The starting design is a 113-residue nanobody modelled against the type A flavoprotein FprA from Syntrophoarchaeum, possibly a single domain of it. The binding changes described here, like the structures, come from computational prediction rather than experiment.

Target: MTKVLVVYYSRTKNTERMAEAIAEGVESAGSEAILKSVYSVNNDDVLAADAIIAGTPTQNKRVPSKMMSFINGLNDLELDGKLGASFGSYGWSGEAVGILNSELEKIGIKLAGKGLRIKRTPKDKDLDRCRELGRTVVEAAS

Starting nanobody: EVQLVESGGGVVQPGGSLRLSCVASRITVEDSGIAWYRQTPGNQRDWLATILLKDHTAYADSVKGRFTVSRDNAKNTVYLQMNSLRPEDTALYYCRDVDTTYWGQGTLVTVSS

This is the structural model for those sequences.
Amino acid sequence: MTKVLVVYYSRTKNTERMAEAIAEGVESAGSEAILKSVYSVNNDDVLAADAIIAGTPTQNKRVPSKMMSFINGLNDLELDGKLGASFGSYGWSGEAVGILNSELEKIGIKLAGKGLRIKRTPKDKDLDRCRELGRTVVEAAS
Amino acid sequence: EVQLVESGGGVVQPGGSLRLSCVASRITVEDSGIAWYRQTPGNQRDWLATILLKDHTAYADSVKGRFTVSRDNAKNTVYLQMNSLRPEDTALYYCRDVDTTYWGQGTLVTVSS
């Protein structure tokens, strides 16, 4: 059975709501979703996952430092060839998702797309997109 | 809104080949994950193949070795090359941007002798 880690940083509920919807999509496709914040995720979660979906809001045009610390720690792990995607909410410009995507690719993770960015609070239509992202990752990891 | 238009379907004999096209608007296929599906009446859509960033690809076991997904960035188009077609490949074929819930009209492939 495919295992998908959905790991996120969220100060508000916006990115967390996206992460929850992505996990729902993973489960609806018949795979196990491991939903963790960056405060609770560990290396075993990462190593066990066939795919890694990482989410962050944009703060001051940057990836928040806690998410960057998590990503930097992945360099010590053998993750080449795992499937991945990025996501997040933003209020202004939304650069963090693109930066996160680039960092995952440098680690050797195969990316599903440019990253799913939602401006402001996710609406029902946005959450449907999150569910489809989860489903798509399961499909491509199978 | 993102739109993807499928074309290239038709009638072909077993063992034959077809190339399906997925022409995109309002997205750039180079930067997008694009997936192919097929559906028979009364059944759910079955995933077939996905082309990811940097042309990484994944295939369902039922089509691996027979189907190839590729993209032409200049034409903003994704292709599904289908070889060694079988009667069970008869279906309506769809492409989808992995980021969206949009479904086009699809393109019909019929494999019969």

Numbering runs sequentially along each chain, not by an antibody scheme. The nanobody's CDR1 and CDR2 lie against the target's Lys110–Gly113 loop, with backbone hydrogen bonds from binder Gly33 to target Ala112 and from binder Leu53 to target Leu111. CDR3 meets the helix carrying target Glu132 and Thr136, and framework residues Tyr37 and Trp47 cover target Glu139 farther along it.

## Variant 1: position 33

The first variant has phenylalanine in place of Gly33, the CDR1 residue bonded to target Ala112. This is predicted to weaken binding sharply. The ring contacts target Leu111, Ala112 and Gly113, but the backbone bonds from binder positions 33 and 53 both disappear. Its bulk probably pushes the two backbones apart.

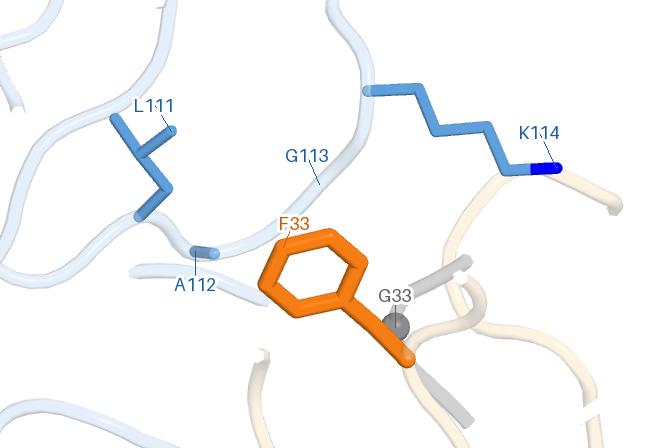
Phenylalanine in place of Gly33 beside target Leu111–Lys114, with the old residue gray, the new one orange and the target blue. The close-ups each come from a single predicted structure, whose polar contacts are dashed; the text goes by what most predictions agree on, which may be fewer bonds.

## Variant 2: positions 31, 53 and 58

Tyrosine goes in place of Asp31, which grazes target Gly113 and Lys114, glutamate in place of Leu53, which lies on target Leu111 and Gly113, and leucine in place of Ala58, which touches target Ala140. The combination is predicted to be highly deleterious. No reliable binding pose emerges, and no single change can be blamed.

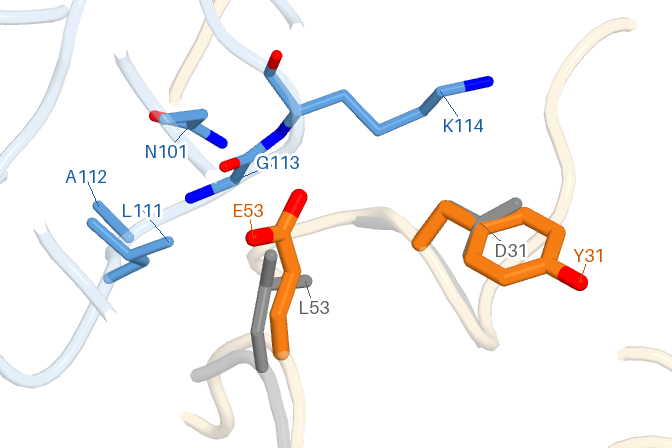
Glutamate at 53 and tyrosine at 31, overlaid on the parent's pose near target Asn101 and Leu111–Lys114.

## Variant 3: position 100

Here glutamine stands in place of Thr100, a CDR3 residue that only brushes target Glu132. The change is predicted to diminish binding greatly. Glutamine makes only glancing contact with target Arg129 and Glu132, so the contacts do not explain the loss.

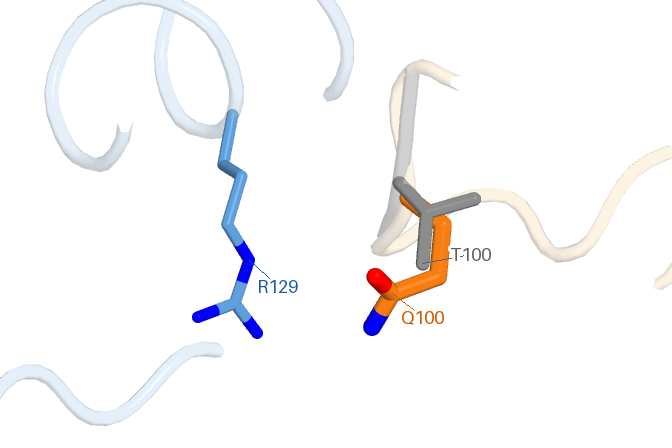
Glutamine in place of Thr100, with target Arg129.

## Variant 4: positions 50, 96 and 101

This variant has asparagine in place of Thr50, glutamate in place of Arg96 and arginine in place of Thr101. In the parent sequence, Thr50 skims target Ala140, Arg96 forms a salt bridge with target Glu132 and a hydrogen bond with Thr136, and Thr101 rests on target Asp128 and Glu132.

The set is predicted to be very harmful, leaving no dependable pose. Turning a salt bridge into two facing negative charges is a plausible cause, though it is not tested alone.

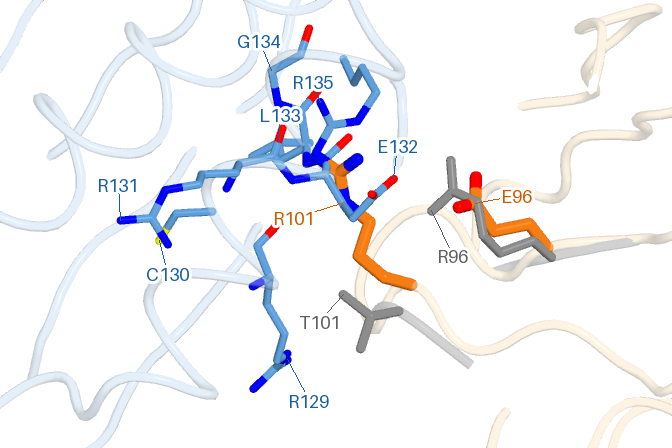
Arginine at 101 and glutamate at 96, overlaid on the parent's pose beside target Arg129–Arg135.

## Variant 5: positions 58 and 101

Isoleucine in place of Ala58, the neighbor of target Ala140, comes with lysine in place of Thr101, next to target Asp128 and Glu132. Together they are predicted to weaken binding severely, and the complex has no well-defined pose. Crowding at 58 could be responsible, as could the long, charged side chain at 101.

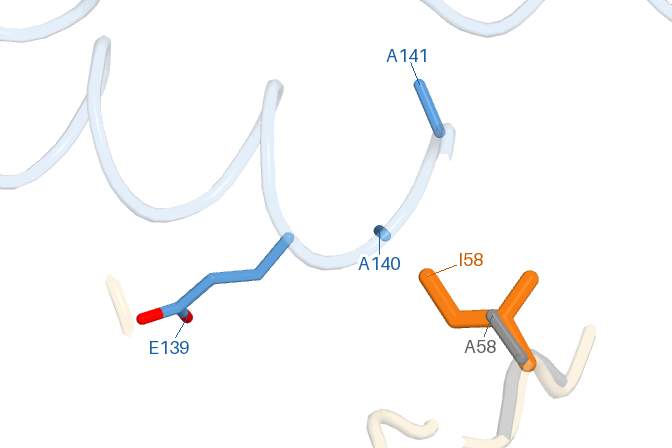
Isoleucine at 58, overlaid on the parent's pose near target Glu139–Ala141.

## Variant 6: position 31

Threonine goes in place of Asp31, at the fringe of target Gly113 and Lys114. This is predicted to diminish binding. Threonine scarcely reaches target Lys114, while binder Trp47 and Leu52 each lose a contact and Leu53 loses its backbone bond. The aspartate may offer a useful attraction to the lysine even without close contact.

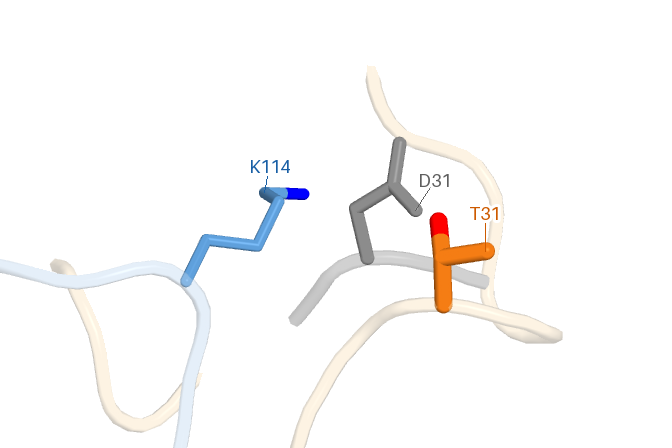
Threonine in place of Asp31, with target Lys114.

## Variant 7: positions 33 and 56

The changes are threonine in place of Gly33, which bonds to target Ala112, and aspartate in place of His56, which leans on target Lys110. The pair is predicted to be neutral.

Thr33 hydrogen-bonds to the backbone of target Ala112, and Asp56 still touches target Lys110. Binder Asp31 gains a bond to target Lys114 while Leu53 loses its backbone bond, so gains and losses may cancel. The parent sequence stays.

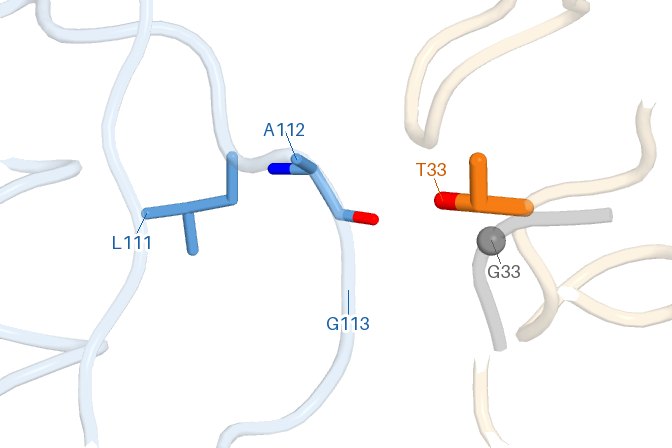
Threonine in place of Gly33, with target Leu111–Gly113.

## Variant 8: position 53

Proline goes in place of Leu53, whose backbone pairs with target Leu111. The change is predicted to be strongly deleterious, and no convincing pose remains. Proline has no backbone NH and restricts the chain's shape. Since variant 7 tolerates losing the bond to target Leu111, distortion of CDR2 may matter more than that bond alone.

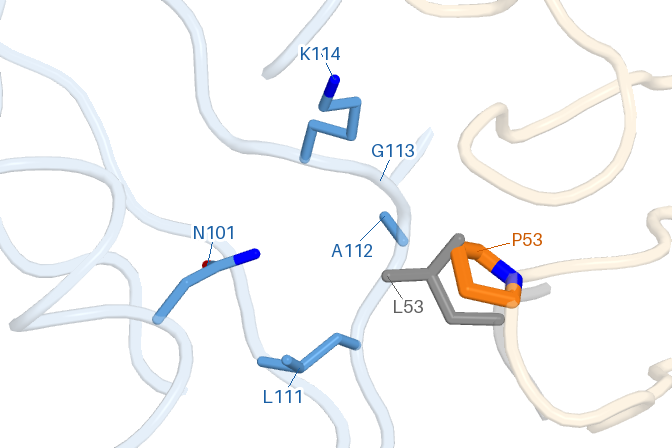
Proline at 53, overlaid on the parent's pose near target Asn101 and Leu111–Lys114.

## Variant 9: positions 96 and 98

This variant has serine in place of Arg96, the partner of target Glu132, and tyrosine in place of Val98, which sits on target Thr136. It is predicted to diminish binding drastically, with no trustworthy pose. Serine cannot form the salt bridge and tyrosine may be too large, but the two effects cannot be separated.

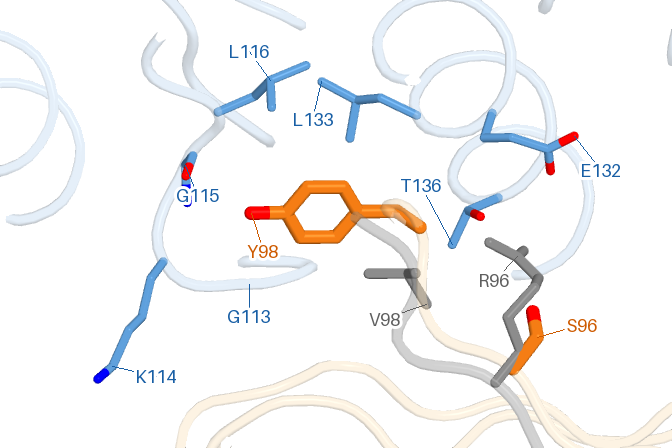
Tyrosine at 98 and serine at 96, with target Gly113–Leu116, Glu132, Leu133 and Thr136.

## Variant 10: positions 53 and 98

Threonine in place of Leu53, on target Leu111 and Gly113, is paired with isoleucine in place of Val98, on target Thr136. The pair is predicted to boost binding greatly and becomes the parent sequence.

Ile98 reaches target Ala112 and Gly113 as well as Thr136, and binder Asp31 gains a bond to target Lys114. Thr53 holds no consistent contact in this model. Fuller packing between the target's loop and helix might help, but neither change is isolated.

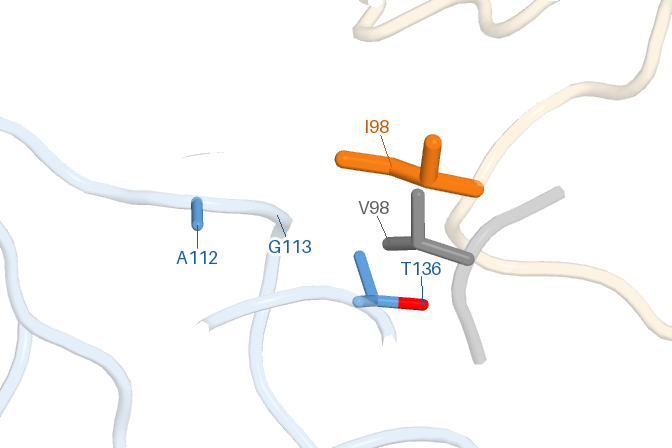
Isoleucine in place of Val98, with target Ala112, Gly113 and Thr136.

## Variant 11: positions 98, 99 and 101

Valine returns in place of Ile98, which spans target Ala112, Gly113 and Thr136. Glutamate goes in place of Asp99, now salt-bridged to target Lys114, and isoleucine in place of Thr101, now barely reaching target Arg129. The trio is predicted to strengthen binding and is carried forward.

Glu99 gives up the salt bridge but hydrogen-bonds to the backbone of target Lys114 and Gly115. Ile101 lies against target Lys125 and Arg129, and Val98 keeps target Ala112 and Thr136. Glutamate's reach and isoleucine's nonpolar surface may both contribute. Isoleucine at 98 is evidently dispensable here.

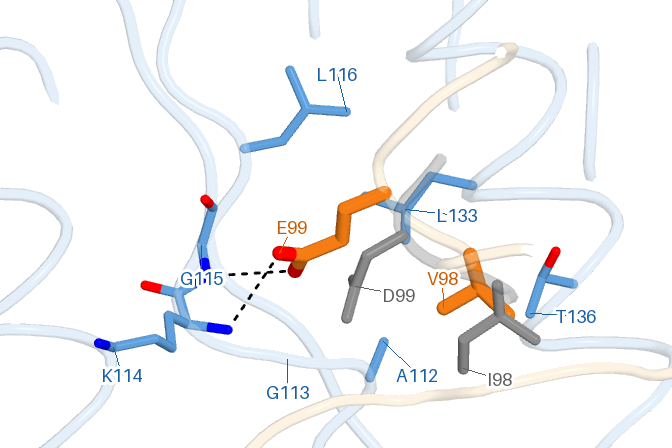
Glutamate at 99 and valine at 98, with target Ala112–Leu116, Leu133 and Thr136.

## Variant 12: positions 31, 53 and 54

Glutamate goes in place of Asp31, which touches target Lys114, and leucine in place of Thr53, which in this parent bonds to target Leu111 through both backbone and side chain. The third change is glutamate in place of Lys54, which rests on target Gly108 and Lys110.

The variant is predicted to be harmful. Glu31 gains a salt bridge with target Lys114, but Leu53 cannot make threonine's side-chain bond, and Glu54 sits near the like charge of target Glu105. Those costs probably outweigh the new bridge.

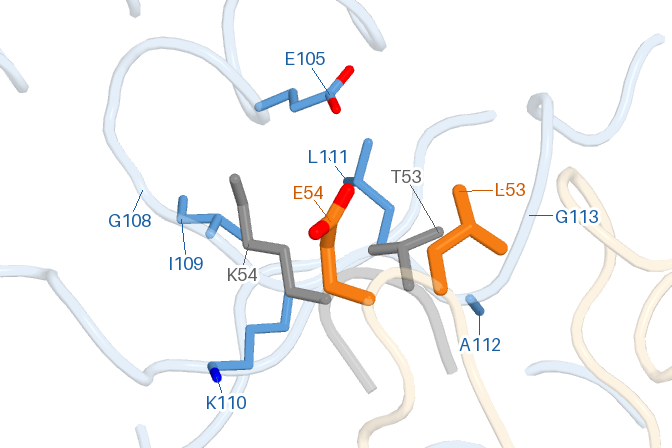
Leucine at 53 and glutamate at 54, with target Glu105 and Gly108–Gly113.

## Variant 13: positions 59 and 99

Leucine in place of Tyr59, which grazes target Ser142, accompanies threonine in place of Glu99, which bonds to the backbone of target Lys114 and Gly115. This is predicted to be harmless but no improvement, and it is not kept.

Leu59 makes no lasting contact, and Thr99 trades those bonds for contact with target Leu116. New bonds from binder Asp31 to target Lys114 and from binder Tyr37 to target Glu139 may compensate.

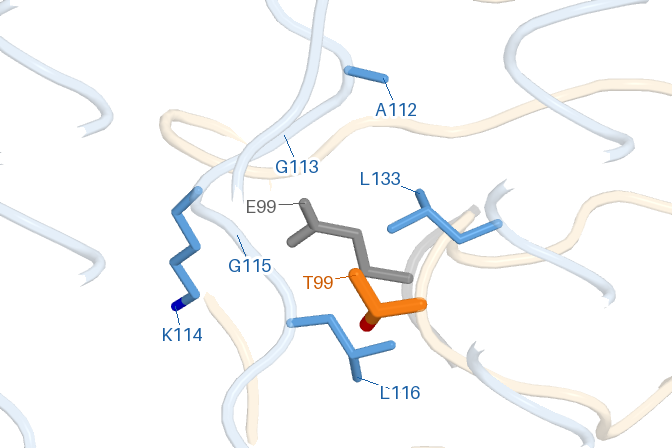
Threonine in place of Glu99, with target Ala112–Leu116 and Leu133.

## Variant 14: position 52

Isoleucine goes in place of Leu52, which nestles against target Leu111, Ala112 and Ala140. The change is predicted to be neutral, so leucine stays. Ile52 keeps the first two contacts and exchanges target Ala140 for Lys110, suggesting that either shape suits this largely nonpolar patch.

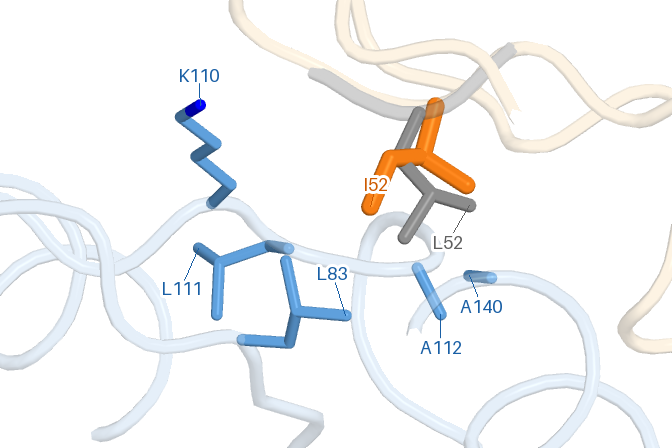
Isoleucine in place of Leu52, with target Leu83, Lys110–Ala112 and Ala140.

## Variant 15: positions 58, 96 and 99

Here methionine stands in place of Ala58, beside target Ala140, tyrosine in place of Arg96, paired with target Glu132, and tyrosine in place of Glu99, along target Gly113–Gly115. These changes are predicted to weaken binding drastically, and no credible pose is found. Added bulk and the missing salt bridge are both possible reasons.

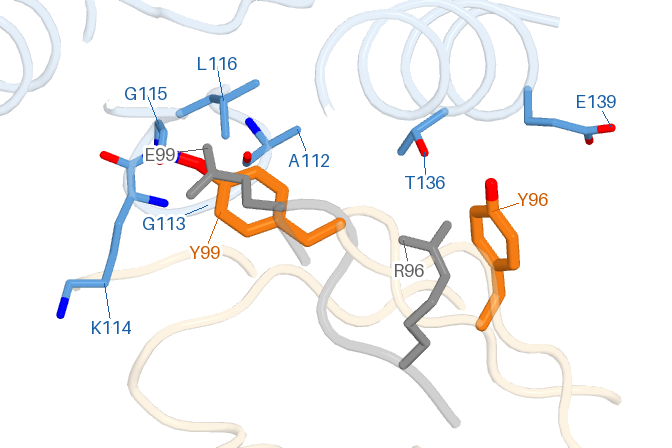
Tyrosines at 99 and 96, with target Ala112–Leu116, Thr136 and Glu139.

## Variant 16: position 96

Lysine goes in place of Arg96, whose contact in this parent is the salt bridge to target Glu132. The change is predicted to be beneficial and joins the parent sequence.

Lys96 keeps the bridge and also lies snugly against that glutamate. Binder Tyr37 regains its bond to target Glu139, and binder Thr50 meets target Ala140. The slimmer positive side chain may let the framework settle closer to the helix.

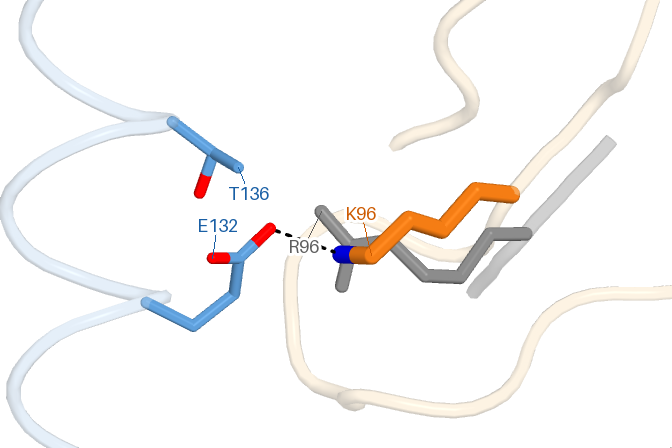
Lysine in place of Arg96, with target Glu132 and Thr136.

## Variant 17: positions 33, 58 and 96

This variant has valine in place of Gly33, threonine in place of Ala58 and asparagine in place of Lys96, which contact target Ala112, Ala140 and Glu132 respectively. It is predicted to be severely deleterious, with no reliable pose. Since similarly sized threonine is tolerated at 33 in variant 7, the lost charge or crowding at 58 seems the likelier cause.

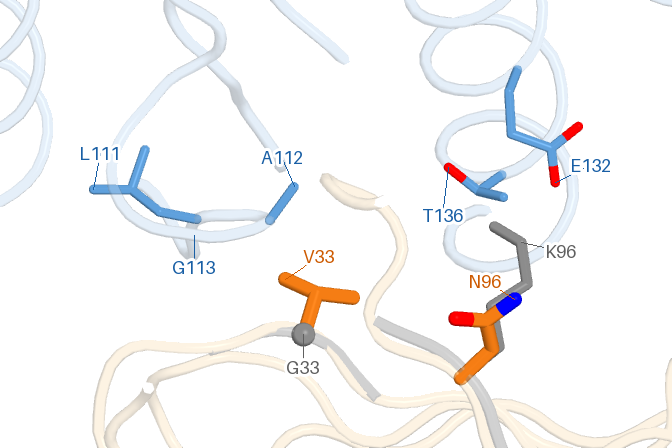
Valine at 33 and asparagine at 96, overlaid on the parent's pose near target Leu111–Gly113, Glu132 and Thr136.

## Variant 18: positions 52 and 98

Serine goes in place of Leu52, which covers target Leu83, Leu111 and Ala140, and tyrosine in place of Val98, between target Ala112 and Thr136. The pair is predicted to diminish binding steeply, and the pose becomes uncertain. Serine may leave a nonpolar patch uncovered, while tyrosine may overfill its space.

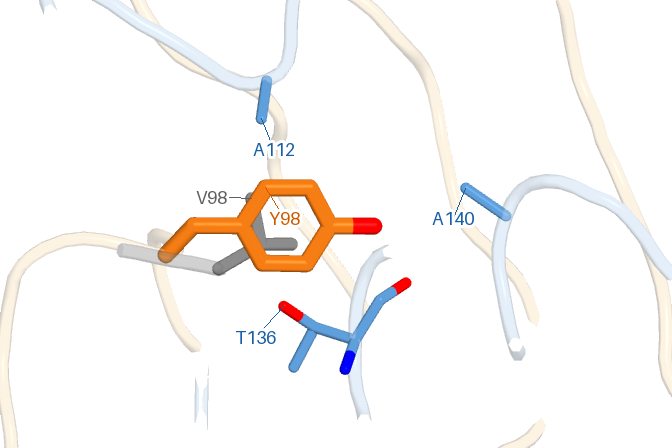
Tyrosine at 98, overlaid on the parent's pose near target Ala112, Thr136 and Ala140.

## The best design and what the target wants

Variant 16 is the best overall, with a confidently modelled interface and much stronger predicted binding than the start. It carries threonine in place of Leu53, lysine in place of Arg96, glutamate in place of Asp99 and isoleucine in place of Thr101.

Final nanobody: EVQLVESGGGVVQPGGSLRLSCVASRITVEDSGIAWYRQTPGNQRDWLATILTKDHTAYADSVKGRFTVSRDNAKNTVYLQMNSLRPEDTALYYCKDVETIYWGQGTLVTVSS

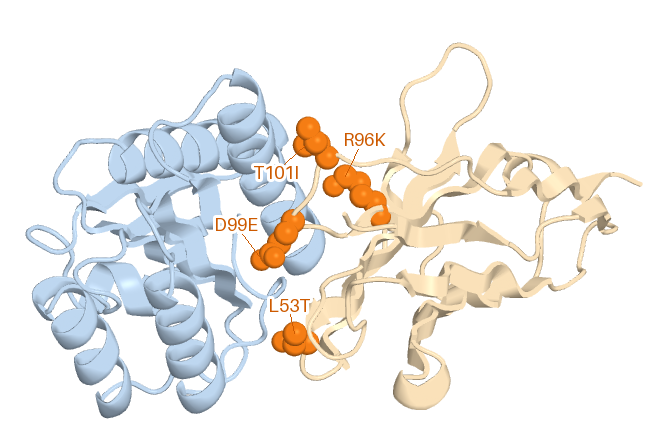
The whole final complex, with the target pale blue, the binder pale orange and the side chains that differ from the start as orange spheres.

The predictions favor a binder that hydrogen-bonds to the exposed backbone of the target's Leu111–Gly115 loop while gripping the adjacent helix. On the loop side, that means a small residue at binder position 33, threonine at 53 and glutamate at 99, although threonine at 99 is also tolerated. Leucine or isoleucine at 52 covers the nonpolar patch around target Leu111, and aspartate is preferred to threonine at 31, near target Lys114.

On the helix side, they favor a positive charge at binder position 96 facing target Glu132, with lysine ahead of arginine. Valine or isoleucine fits at 98 over target Thr136, isoleucine at 101 lies against target Lys125 and Arg129, and binder Tyr37 and Trp47 cover target Glu139.

The clearest things to avoid are phenylalanine at 33, proline at 53 and glutamine at 100, each predicted to be very harmful alone. Losing the positive charge at 96, enlarging Ala58, and placing tyrosine at 98, a positive residue at 101 or glutamate at 54 also look unfavorable, though these appear only alongside other changes.